Q: Which surface of the target, an HP0268 domain-containing protein from Helicobacter, does this 71-residue minibinder cover?

Target: MELKLAKNAHKSKVTTKTTCEDVLKKCTQGINIFYFDKENSHKDMQKACAFFQKAGHSTHLHEVRYGIDEESYIYELHII

Starting binder: MLSRKELIIKRLKKLLKKMTKKRDRRNVRRQIKILKEVSEKRAPKYFKMWVEYRYGDDKKLYKELMEILKQ

The predicted pose of the binder on its target:
Amino acid sequence: MELKLAKNAHKSKVTTKTTCEDVLKKCTQGINIFYFDKENSHKDMQKACAFFQKAGHSTHLHEVRYGIDEESYIYELHII
Amino acid sequence: MLSRKELIIKRLKKLLKKMTKKRDRRNVRRQIKILKEVSEKRAPKYFKMWVEYRYGDDKKLYKELMEILKQ
Repeated sequence: MELKLAKNAHKSKVTTKTTCEDVLKKCTQGINIFYFDKENSHKDMQKACAFFQKAGHSTHLHEVRYGIDEESYIYELHII
Repeated sequence: MLSRKELIIKRLKKLLKKMTKKRDRRNVRRQIKILKEVSEKRAPKYFKMWVEYRYGDDKKLYKELMEILKQ
């Protein structure tokens, strides 16, 4: 399953993609907080949470407003 | 005697009492809930990482949050 990372990484305008499998690998390396673009549907974000829950992790997913624009948000996902 | 995780949570609750912006209060309440699920060993780095990602560009809140780690 592909996920779109939030665009602020490396000042890139190009959508950076990852997979649930890559995210899970990073969790084993001690990275537990991830930010995803609003272009990921809520349905896809819930499917990603189910993947991590099946792998034995607790997940907390919510929208965060970032910077100045209240109409812009990203997803913040904690995988514990 | 309080663990480092418990100290971070206690200090976050104290800061929360002083905070007035609804969005920031919600973020801190969420982080307190999440920190309770994080292991004692990982909690300080976890909190630091969250502060960097969420408040790295907010000089005032960044400083206040990072002081919680140093106390």

A: It covers a face of strands and adjoining loops, including the target's Ile33, Tyr35, His60, His62, Val64 and His78, mainly with its second and third helices. All structures and outcomes here are computed, not measured.

Q: If I introduce I34Q/R42S/W50M, does predicted binding go down?

A: Yes, sharply. The binder's Ile34 originally rests against the target's His60 and His78, Arg42 hydrogen-bonds to target Asn32, and Trp50 grazes the strands. The variant has no reliable placement, so no swap can be singled out.

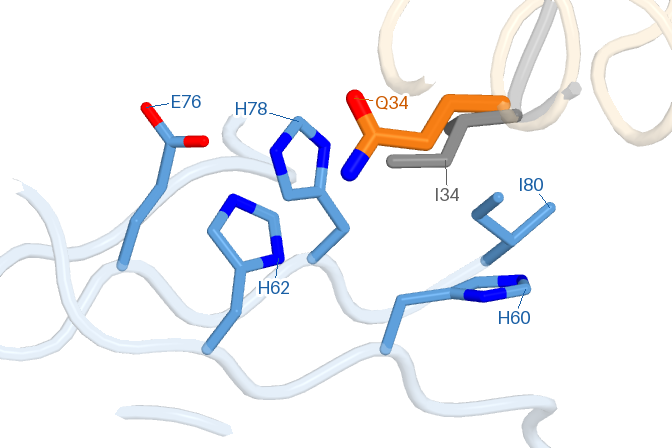
I34Q overlaid on the earlier pose near His60 and His78, with the old side chain gray, the new orange and target residues blue. Here and below, any dashes link polar atoms that lie close in one sampled model; the text goes by what most predictions agree on, which may be fewer bonds.

Q: Could E37N/V38L/R42A weaken the interaction?

A: Yes, it likely weakens it greatly. It alters Glu37, which hydrogen-bonds to target His60, and loop residue Val38, which touches target Ile80, while removing Arg42's bonding group. The new contacts are uncertain.

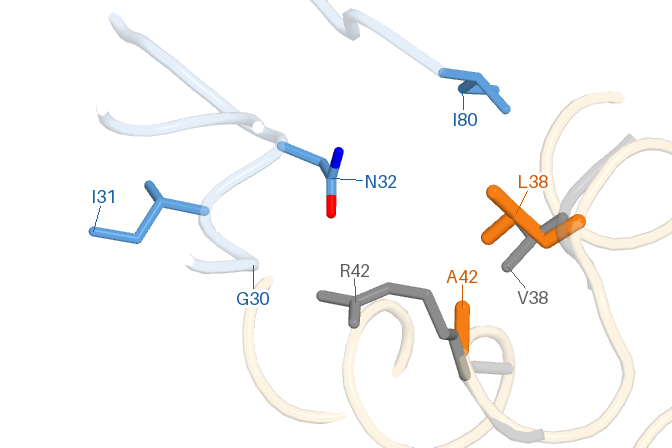
R42A and V38L overlaid on the earlier pose near target Asn32 and Ile80.

Q: Would the R30N/E37K/Y53F variant bind better or worse than the reference, the best design so far?

A: Far worse, the prediction says. Arg30, against target His62, shortens; position 37 reverses charge; and Tyr53, against target Tyr35, loses its hydroxyl. With no dependable pose, the cause stays open.

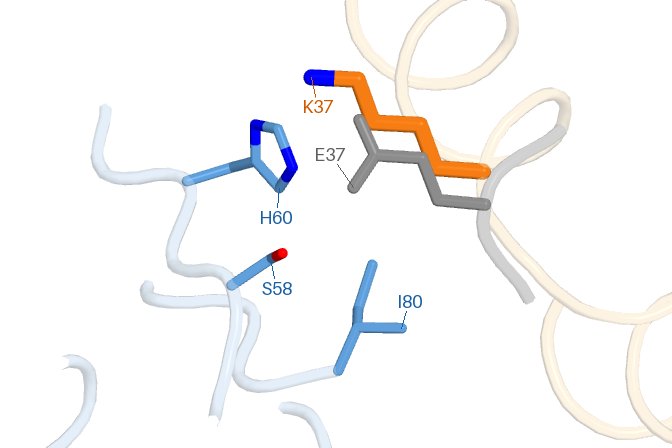
E37K beside target Ser58, His60 and Ile80.

Q: Would R54W leave the binder binding any differently?

A: Yes, it should bind much more weakly. Arg54, in the third helix, lies against target Val64 and hydrogen-bonds to target Arg65's backbone. A rigid indole may suit that spot poorly, though the variant's pose is unresolved.

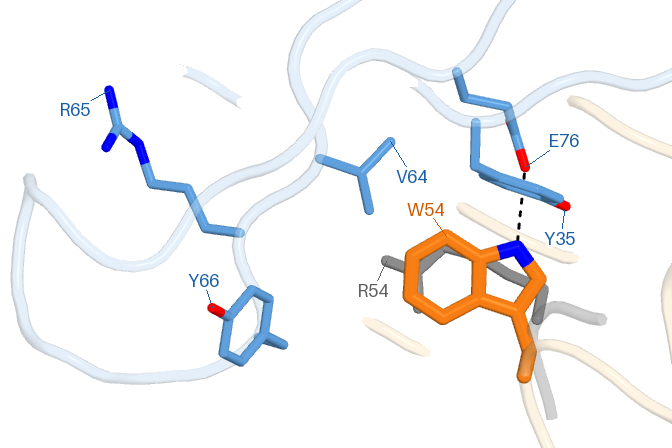
R54W near target Val64, Arg65 and Glu76.

Q: If I introduce R23A/I34A/Y46S, does binding drop?

A: Yes, a steep drop is predicted. Arg23 normally meets target Arg65, while Tyr46 touches target Asn32 and Ile33 and hydrogen-bonds to His78. Trimming these and Ile34 plausibly removes too much contact surface; no credible pose emerges.

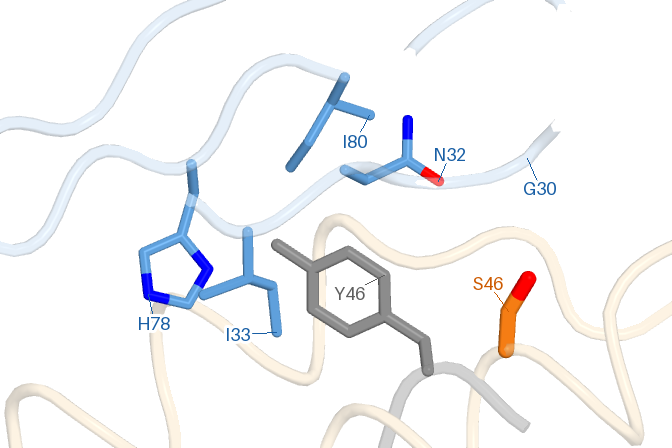
Y46S overlaid on the earlier pose near target Asn32, Ile33 and His78.

Q: Could Q31S weaken the interaction?

A: Yes, it likely does. Gln31, in the second helix, only brushes target His78, and serine makes no lasting contact. Ile34 gains contact with target Ile80, and Trp50 with target Ile33, so the contacts don't readily explain the decline.

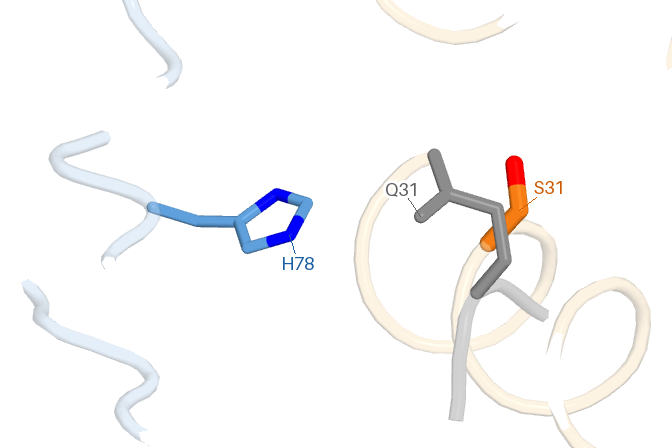
Q31S near target His78.

Q: Would the R42L variant bind better or worse?

A: Worse than the reference, as modelled. Arg42, in the third helix, hydrogen-bonds to target Asn32, which leucine merely skims. Losing that polar link probably accounts for it.

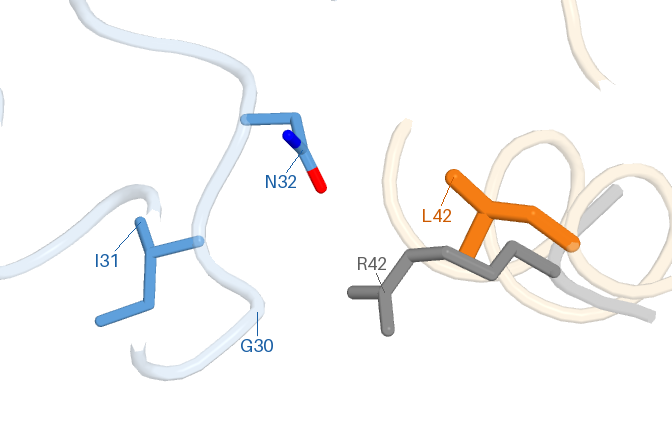
R42L beside target Gly30, Ile31 and Asn32.

Q: Would Y53W change binding?

A: Yes, it is expected to be weaker. Tyr53 leans on target Tyr35 from the third helix. The larger ring may fit poorly, but its placement is too uncertain to tell.

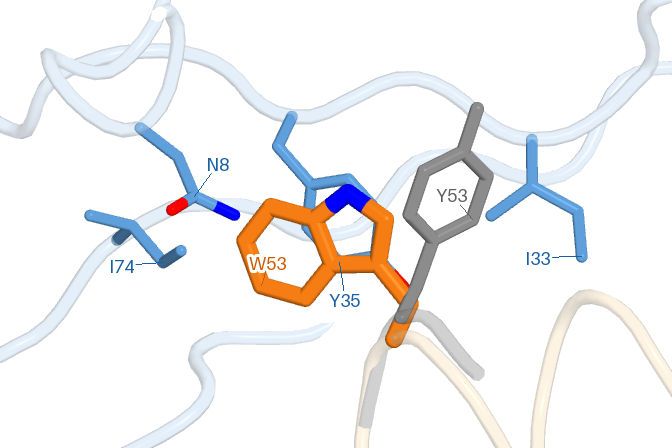
Y53W near target Ile33 and Tyr35.

Q: If I introduce R54Q, does binding go down?

A: Yes, it is predicted to fall. Glutamine can hydrogen-bond but lacks arginine's reach and charge, which may matter beside target Val64 and Arg65. No trustworthy pose confirms this.

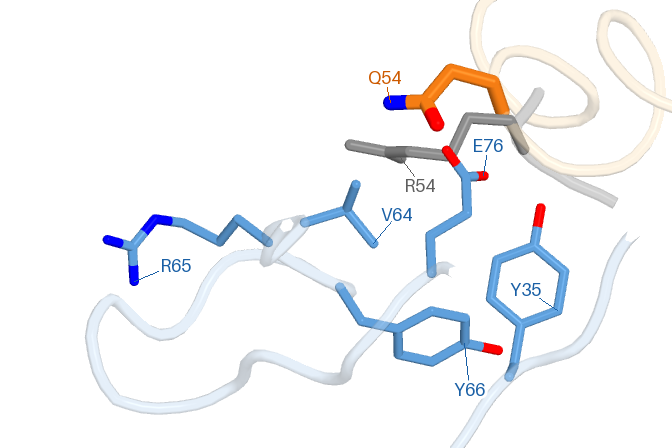
R54Q near target Val64, Arg65 and Glu76.

Q: Could Q31L/E37Y/R42K weaken the interaction?

A: Yes, probably by a lot. The swaps change the side chains facing target His78, His60 and Asn32, respectively. The variant's position is unclear, and their effects can't be separated.

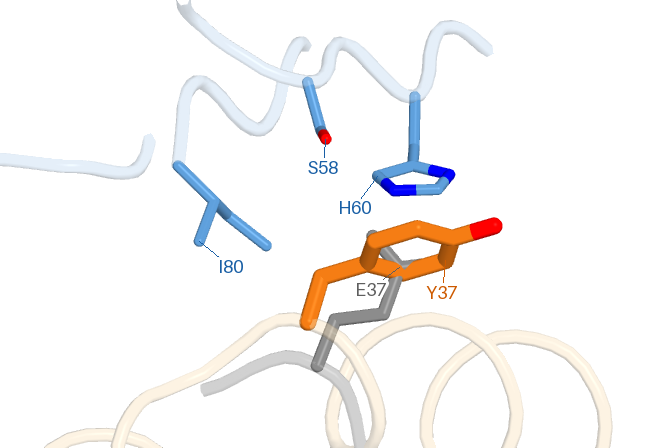
E37Y beside target Ser58, His60 and Ile80.

Q: Would the R54Y variant bind better or worse?

A: Far worse, by prediction. An uncharged ring replaces the flexible arginine that reaches target Arg65's backbone, and the model cannot place the binder with confidence.

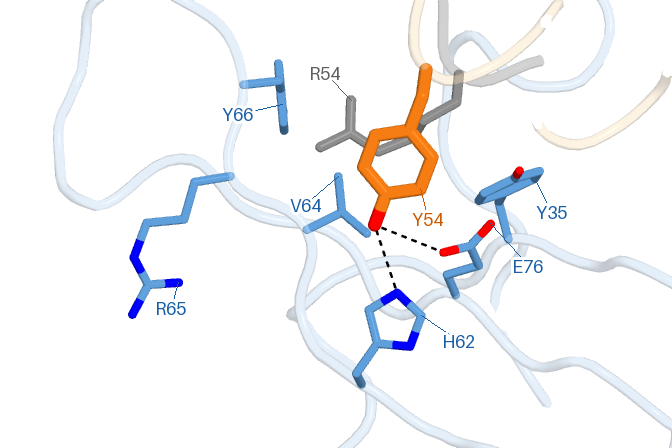
R54Y near target Tyr35, Val64 and Arg65.

Q: Would Y46H make any difference to binding?

A: Yes, it should bind much more strongly, and it becomes the reference. His46, in the third helix, keeps tyrosine's contact with target Ile33 and hydrogen bond to His78, but leaves Asn32. The smaller ring may let the binder settle better: in this design, Arg54 forms a salt bridge with target Glu76, and Arg23 and Arg30 hydrogen-bond to the target backbone at Gly67 and Glu63, respectively.

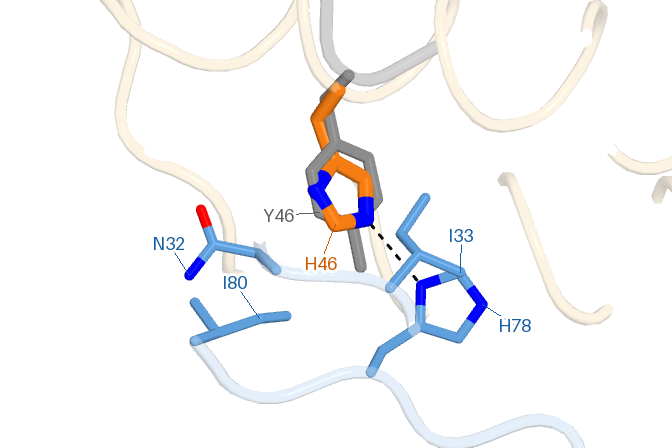
Y46H near target Asn32, Ile33 and His78.

Q: If I add E37R to that reference, does binding go down?

A: Yes, computed binding drops sharply. Arginine still touches target His60 but loses glutamate's hydrogen bond. His46 picks up target Asn32, while Arg30 loses its backbone bond. His60 seems to prefer an acceptor here, which arginine's side chain is not.

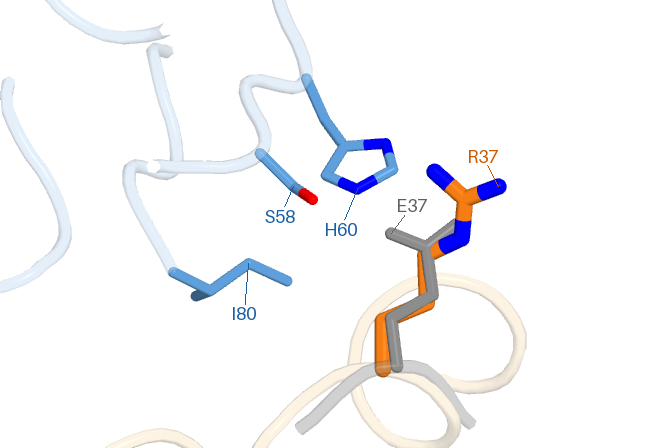
E37R beside target Ser58, His60 and Ile80.

Q: Could R30N/M49Q/G56P weaken the interaction?

A: Yes, that is the prediction. Asn30 still touches target His62 but lacks the bond to Glu63's backbone, a possible but unisolated cause. Gln49 meets target Ile33 more fully than methionine does, and loop position 56 has no persistent contact either way.

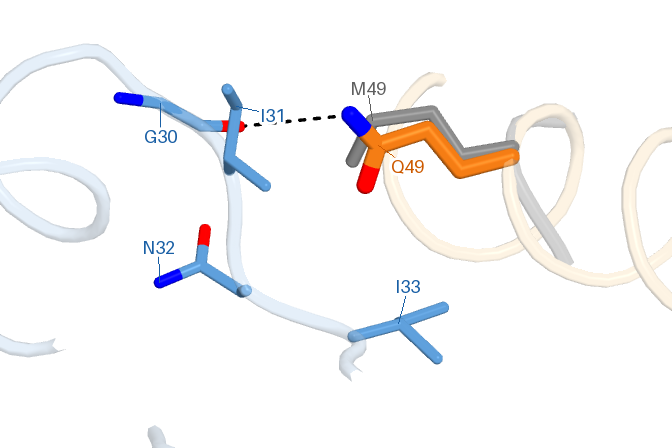
M49Q near target Gly30 and Ile33.

Q: Would the I34V/V38Q/R42K variant bind better or worse?

A: It is expected to do far worse. It shortens the side chain against target His60 and His78, puts a polar group by Ile80, and changes Asn32's partner. Any of these could matter, and the pose is unreliable.

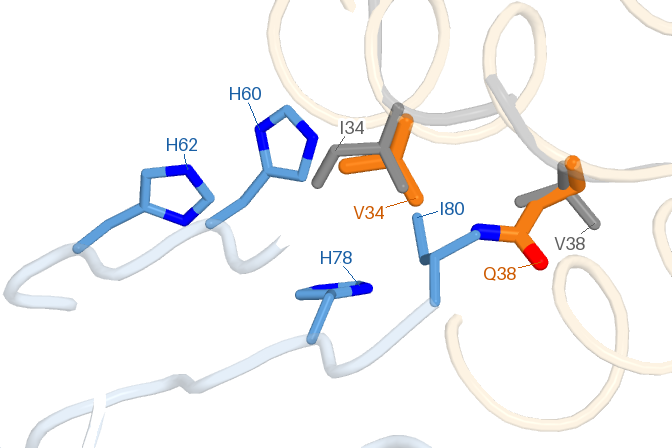
I34V and V38Q overlaid on the earlier pose near target His60, His78 and Ile80.

Q: With His46 present, would R54Y leave binding any different?

A: Yes, much weaker in the model. Tyrosine keeps contact with target Tyr35 and Val64, but trades the Glu76 salt bridge for a hydrogen bond. Arg30 pairs with Glu76 instead, Glu37 reaches target Ile80, and Arg42 switches from target Asn32 to Cys27's backbone. Arg23 and Arg30 lose their backbone bonds, suggesting that the ring shifts the wider interface unfavorably.

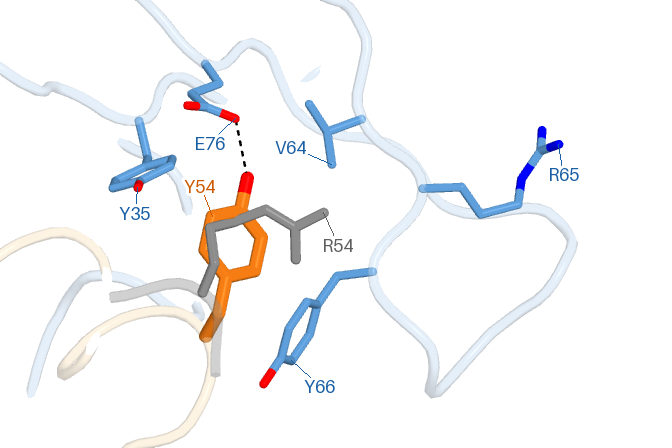
R54Y near target Tyr35, Val64 and Glu76.

Q: If I introduce E37D/Y53L/G56P, does binding go down?

A: No, predicted binding goes up, and this becomes the reference. Asp37 keeps the hydrogen bond to target His60, nestles against it and adds a bond to Ser58. Leu53 preserves tyrosine's contacts with target Ile33 and Tyr35, and Pro56 makes no stable contact. Trp50 now hydrogen-bonds to target Glu76, while Arg54's salt bridge disappears. The shorter acid may fit better, but no swap can take sole credit.

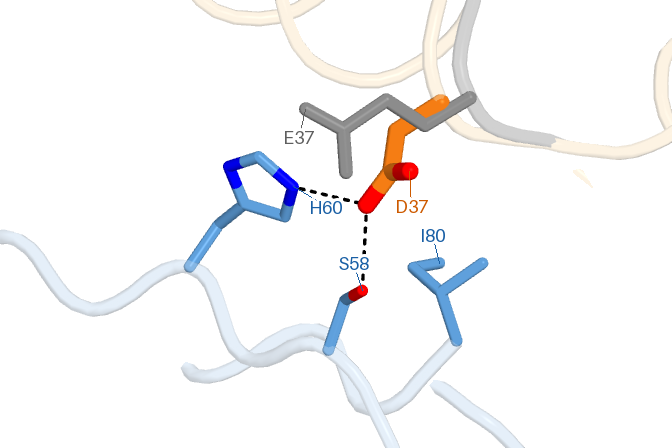
E37D beside target Ser58, His60 and Ile80.

Q: Could E67A weaken the interaction?

A: Unlikely; it should stay similar. Neither glutamate nor alanine at this fourth-helix position keeps contact with the target. The reference stands.

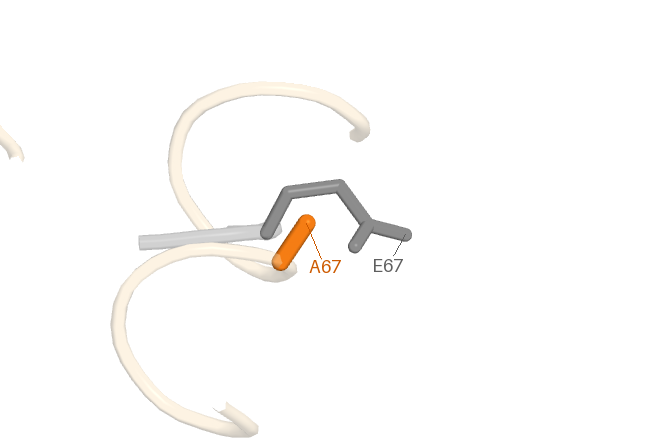
E67A, with no target residue close enough to draw.

Q: Which design comes out best?

A: The one carrying E37D/Y46H/Y53L/G56P, which has a confidently modelled interface and is predicted to bind far better than the start.

Final binder: MLSRKELIIKRLKKLLKKMTKKRDRRNVRRQIKILKDVSEKRAPKHFKMWVELRYPDDKKLYKELMEILKQ

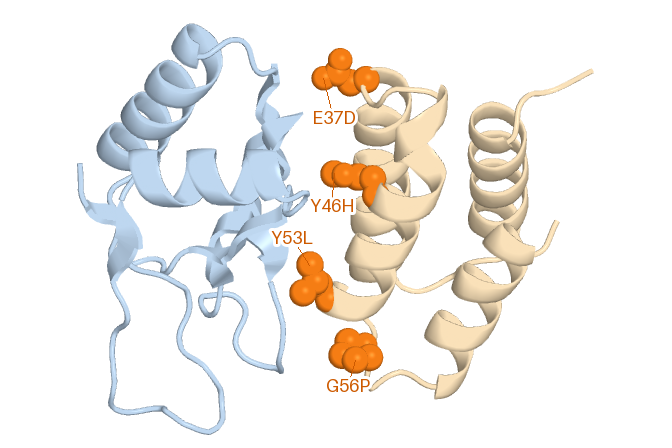
The final complex, with the target pale blue, the binder pale orange and side chains that differ from the start as orange spheres.

Q: What does this target want from a binder?

A: The predictions favor histidine over tyrosine at binder position 46, against target Ile33 and His78, the one gain traced to a single swap. They favor an acid at 37, facing target Ser58 and His60, and arginine at 54, beside target Val64, even without its salt bridge.

The best design also places hydrophobic Ile34 against target His60 and His78, Val38 against Ile80, and Leu53 against Ile33 and Tyr35. Its Trp50 hydrogen-bonds to target Glu76, and its Arg23 and Arg30 reach the target backbone. Those choices are supported less firmly, since they are varied only in combinations.

The predictions argue against arginine at 37, tryptophan at 53, and aromatic rings or glutamine at 54. In the starting design, they also favor keeping Gln31 over serine and Arg42 over leucine.